Student: Which surface does this nanobody cover on its target, a TonB C-terminal domain-containing protein from a Chitinophagaceae bacterium?

Target: MKRQKLKRPPVQHRTRKVGELVEAVHQWPEFPGGGDVFMKYLDKVGKDVGEFLPKGVTKAYVQVEFIVDKDGVPVNFKILKGVKEGEELEDELIIRMEDMGTWKPALLHGKPVAKKMIQTITVEKP

Starting nanobody: QVQLQESGGGLVQAGGSLRLSCAASGNTDSLGRSGWYRQAPGKEREFVAAIFRLGITIYADSVKGRFTISRDNAKNTVYLQMNSLKPEDTAVYYCASNFTRYWGQGTQVTVSS

Tutor: It covers two helical stretches and their neighbouring loops, where hydrophobic side chains lie among charged ones. All structures and outcomes here are computed predictions, and real binding may differ. Numbering is sequential along each chain, without an antibody scheme.

Student: The first round is F52S, in CDR2, where the phenylalanine rests against target F31 and Y41. Does it make the association less stable?

Tutor: Yes, far less stable in the prediction. No reliable pose emerges, probably because serine is too small and polar to cover that aromatic patch.

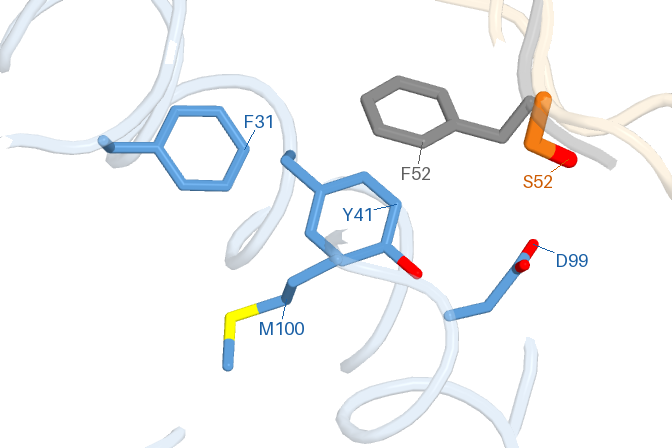
F52S overlaid on the earlier pose near target F31, Y41, D99 and M100, with the old side chain gray, the new orange and target residues blue. Here and below, any dashes link polar atoms that lie close in one sampled model; only those that persist from model to model count as bonds in the text.

Student: Binder T57, in CDR2, hydrogen-bonds through its backbone to target K44. Would T57N be preferred over the reference, our best design so far?

Tutor: No, neither is predicted to bind better. Asparagine only grazes K44, while binder F99 gains contact with target F31. The threonine side chain seems to matter little.

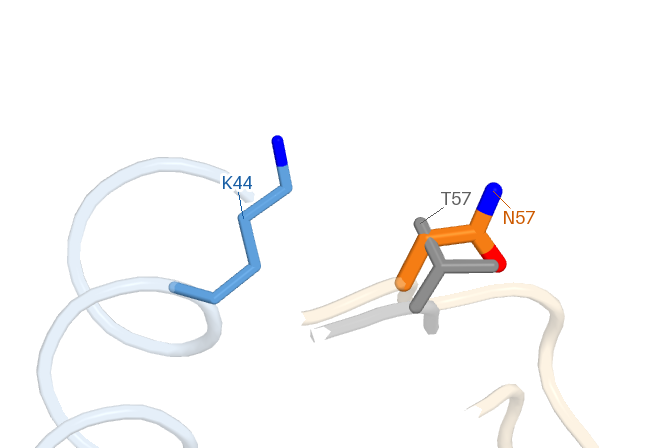
T57N beside target K44.

Student: Binder L31, in CDR1, has no lasting target contact. Does L31I improve binding, or is it a liability?

Tutor: It improves predicted binding and joins the reference. Isoleucine makes no lasting contact either, but binder R33 now leans on target D99, and binder L54 on target R96. Its branching may reshape the loop indirectly.

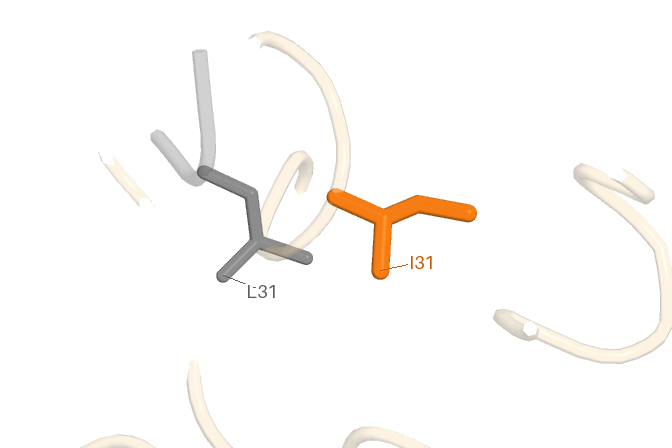
L31I, with the old binder overlaid on the new pose and no target residue close enough to draw.

Student: Binder F52 now touches target F31, Y41 and D99. Does F52H weaken or strengthen binding?

Tutor: It greatly weakens predicted binding, leaving no trustworthy pose. A ring alone seems insufficient: histidine, like serine, is smaller and more polar than phenylalanine.

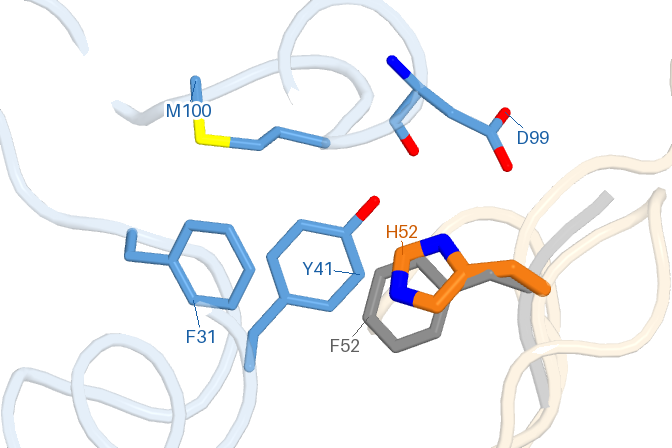
F52H overlaid on the earlier pose near target F31, Y41, D99 and M100.

Student: Binder R33, in CDR1, lies against target D99 and G101, with a salt bridge and a hydrogen bond to D99. Does R33Y destabilize the association?

Tutor: Yes, the modelled association is much less stable. Tyrosine merely brushes target P32, and binder I56 loses target R96. A rigid ring may fit poorly here.

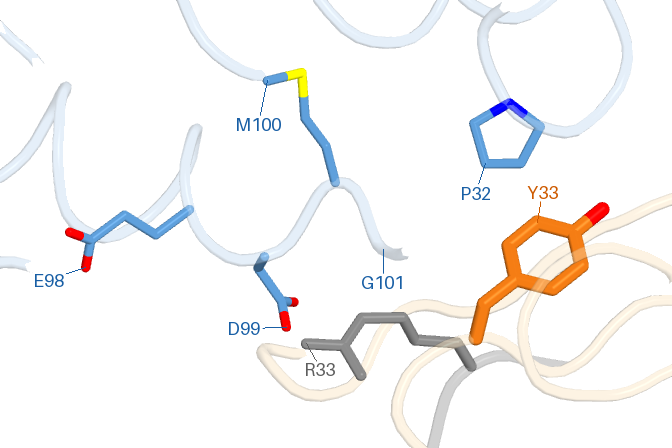
R33Y near target P32, D99 and G101.

Student: Binder F99, in CDR3, sits against target P32, M100 and G101. Would F99Y be preferred?

Tutor: No, the reference is predicted to bind far better. The variant has no dependable pose, perhaps because the added hydroxyl crowds the target loops.

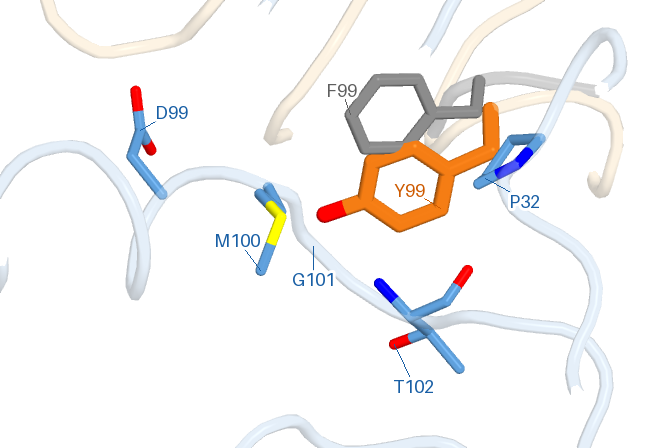
F99Y near target P32, M100 and G101.

Student: Binder L54, in CDR2, contacts target I95, R96 and D99, and its backbone hydrogen-bonds to D99. Is L54A an improvement or a liability?

Tutor: A large predicted liability. Alanine keeps the hydrogen bond but loses the packing, and binder R33 loses its bond to the target D99 backbone. Leucine's nonpolar reach probably holds the loop against this helix.

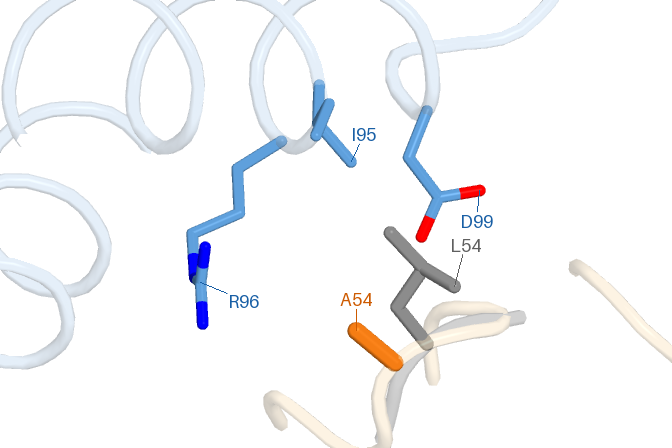
L54A near target I95, R96 and D99.

Student: Back at binder R33, with its links to target D99 and G101, does R33S weaken or strengthen binding?

Tutor: Neither; predicted binding is steady, and the reference stays. Serine makes no lasting contact, and target F31 trades binder F52 for binder F99. The salt bridge thus appears dispensable here, which points to bulk as tyrosine's problem.

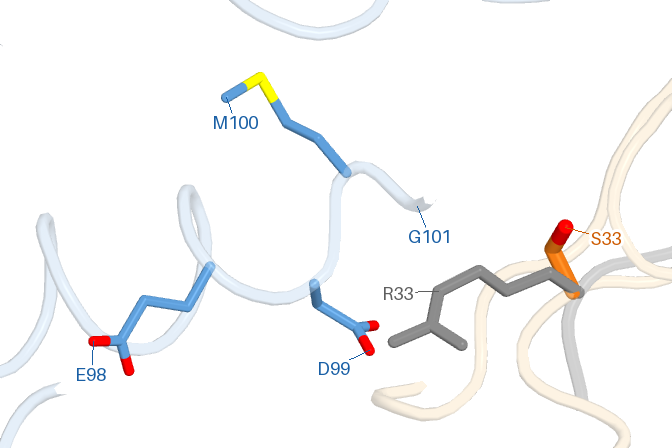
R33S near target D99 and G101.

Student: Does F99S, replacing the ring against target P32, M100 and G101, make the association less stable?

Tutor: No, it is predicted to become more stable, so the mutation is kept. Serine touches target P32 and T102 and hydrogen-bonds to the T102 backbone. Binder R33 moves from target D99 to P32, and binder F52 reaches target M100. A small polar group probably lets the loops settle together.

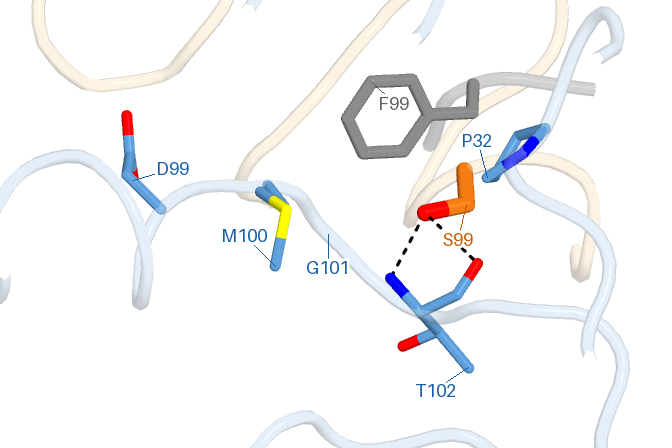
F99S near target P32, M100, G101 and T102.

Student: Binder N98, in CDR3, has no steady target contact. Would N98D be preferred?

Tutor: Yes, it is expected to bind better and enters the reference. Aspartate only skims target T102, while binder framework residue Y37 gains target G33. These light contacts don't clearly explain the gain.

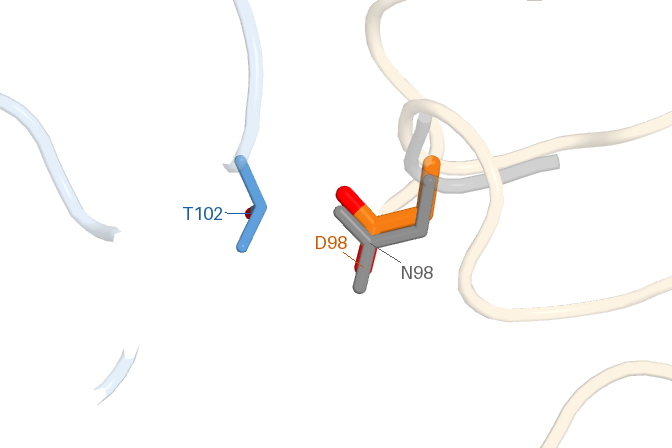
N98D beside target T102.

Student: Binder R33 now rests on target P32 and hydrogen-bonds to its backbone. Does R33F help, or is it a liability?

Tutor: It is a severe liability in the prediction. Phenylalanine touches P32 but cannot make the bond, and binder Y37 and F47 both lose target G33. Again a ring seems to disturb the fit.

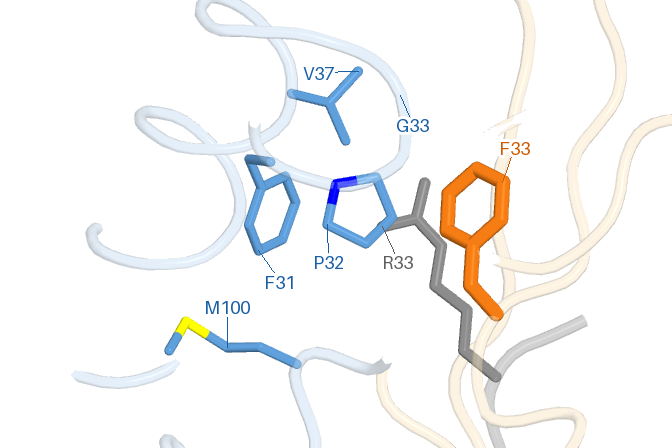
R33F near target F31, P32 and G33.

Student: Binder S99 touches target P32 and bonds to the T102 backbone. Does S99Y weaken or strengthen binding?

Tutor: It sharply weakens modelled binding. Tyrosine contacts target P32 and bonds to the backbone from D99 to G101, but binder R33 loses target P32 and binder Y37 loses target G33. Its bulk apparently costs more than its bonds repay.

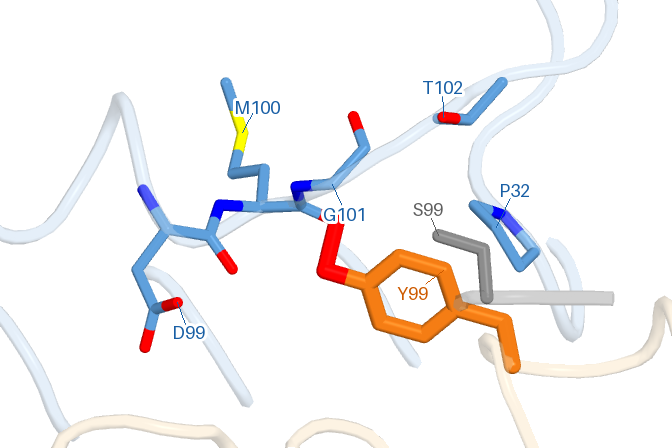
S99Y near target P32, D99, M100, G101 and T102.

Student: Binder G32, in CDR1, makes no lasting contact. Does G32R make the association less stable?

Tutor: No, the predicted association is more stable, and this becomes the reference. Arginine forms a salt bridge with target D99, and binder R33 adds a bond to the target M100 backbone. Those gains likely outweigh the nearby positive charge of target R14 and the loss of backbone bonds from binder R53 and L54 to D99.

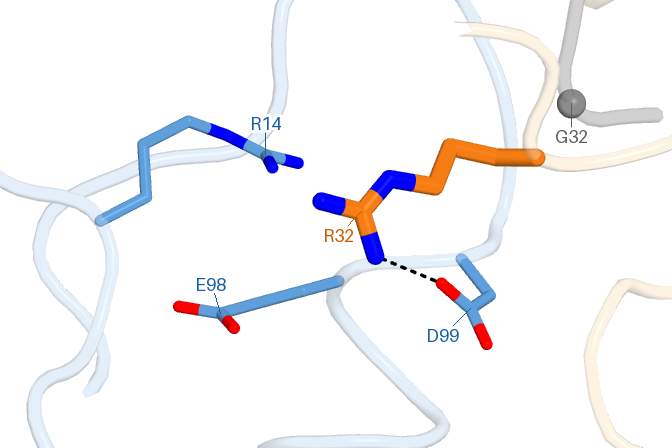
G32R near target R14, E98 and D99.

Student: Binder R53, in CDR2, also lies against target D99 in a salt bridge. Would R53F be preferred?

Tutor: No, the reference is predicted to bind better. Phenylalanine offers D99 only a backbone hydrogen bond, and binder R32 stops packing against it. That acidic residue seems to favor a positive partner here.

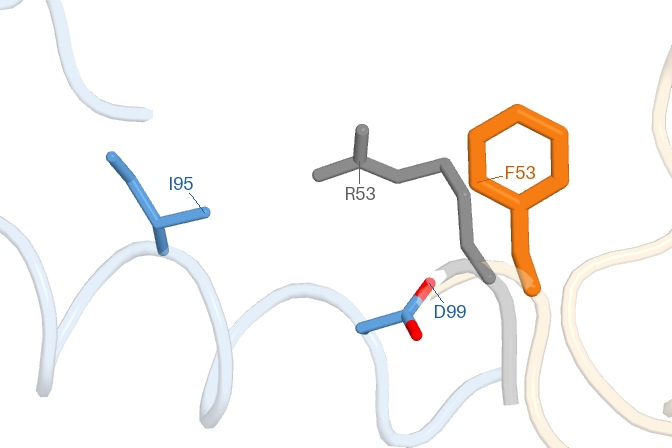
R53F near target I95 and D99.

Student: Binder R33 now touches target F31, P32 and G101 and bonds to the P32 and M100 backbones. In this setting, is R33F an improvement or a liability?

Tutor: A large predicted liability. The ring retains only the P32 contact, and binder I56 loses target D48. It probably fits badly among backbone groups it cannot bond to.

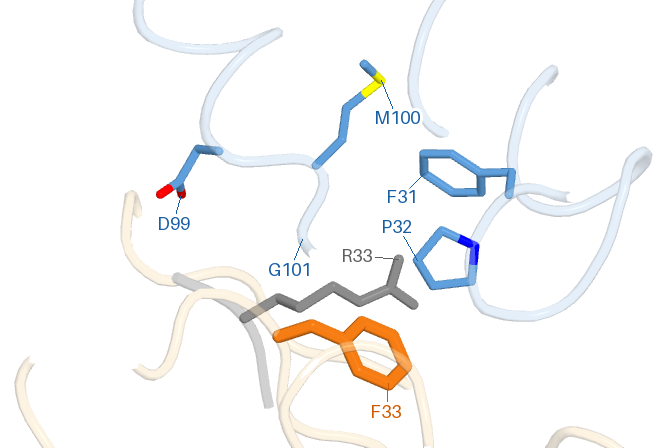
R33F near target F31, P32, M100 and G101.

Student: With binder R33 holding those same two backbones, does R33K weaken or strengthen binding?

Tutor: It greatly weakens predicted binding, with no credible pose. Charge alone appears insufficient; arginine's broad tip can donate hydrogen bonds across a span that lysine's cannot. Serine was tolerated, but before this network formed.

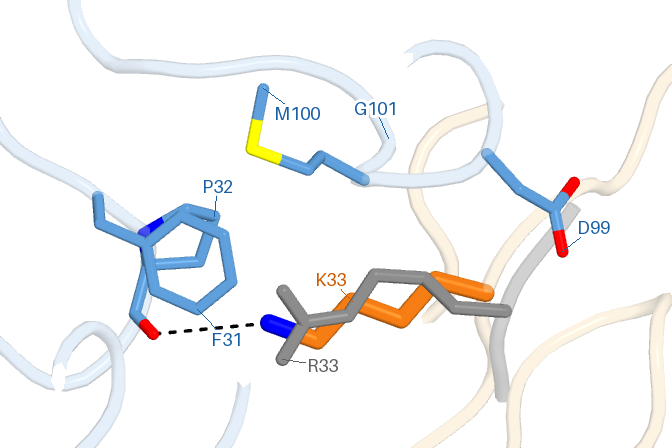
R33K near target F31, P32, M100 and G101.

Student: Binder D98 now makes a backbone-to-backbone hydrogen bond with target T102. Does D98P destabilize the association?

Tutor: Yes, it is computed to be far less stable. The nanobody takes a different pose, with proline against target V11 and I95. Proline lacks a backbone NH and restricts the loop, and either could disrupt the T102 pairing.

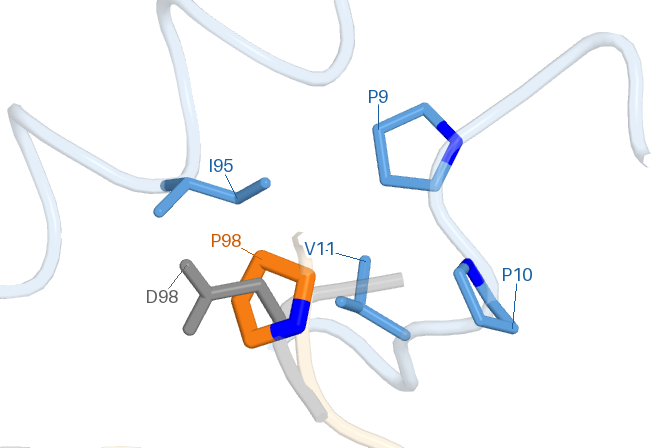
D98P near target V11 and I95, with the old binder overlaid on the new pose.

Student: Which design is best overall?

Tutor: The one carrying L31I, G32R, N98D and F99S. It has a confidently modelled interface and is predicted to bind far better than the start.

Final nanobody: QVQLQESGGGLVQAGGSLRLSCAASGNTDSIRRSGWYRQAPGKEREFVAAIFRLGITIYADSVKGRFTISRDNAKNTVYLQMNSLKPEDTAVYYCASDSTRYWGQGTQVTVSS

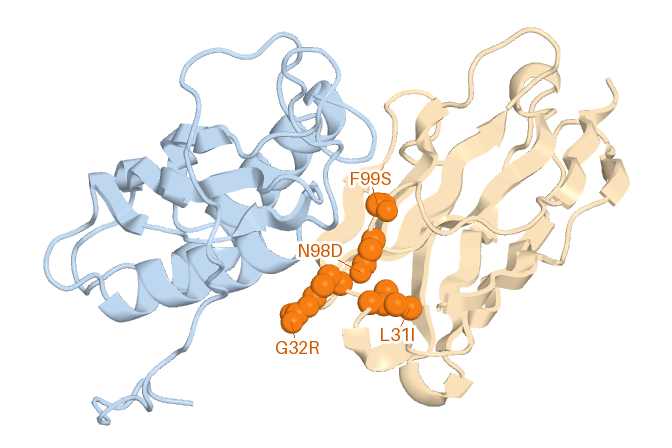
The final complex, with the target pale blue, the binder pale orange and side chains that differ from the start as orange spheres.

Student: What does this target want from a binder?

Tutor: The predictions favor a hydrophobic centre, with binder F52 on target F31, Y41 and M100, and leucine at binder 54 against target R96. Binder Y37, F47, I56, I58 and D61 extend the interface along target G33 to D48, though no round mutates them.

Around that centre, they favor arginines at binder 32 and 53 for target D99, and another at 33 for the target's loop backbone. Aspartate suits binder 98, beside target T102. Isoleucine at binder 31 and a small serine at 99 may help by shaping the fit, as neither holds a steady contact in the final model.

In the binder, they argue against smaller polar residues at 52, alanine at 54, rings or lysine at 33, phenylalanine at 53, proline at 98 and bulky rings at 99, especially tyrosine.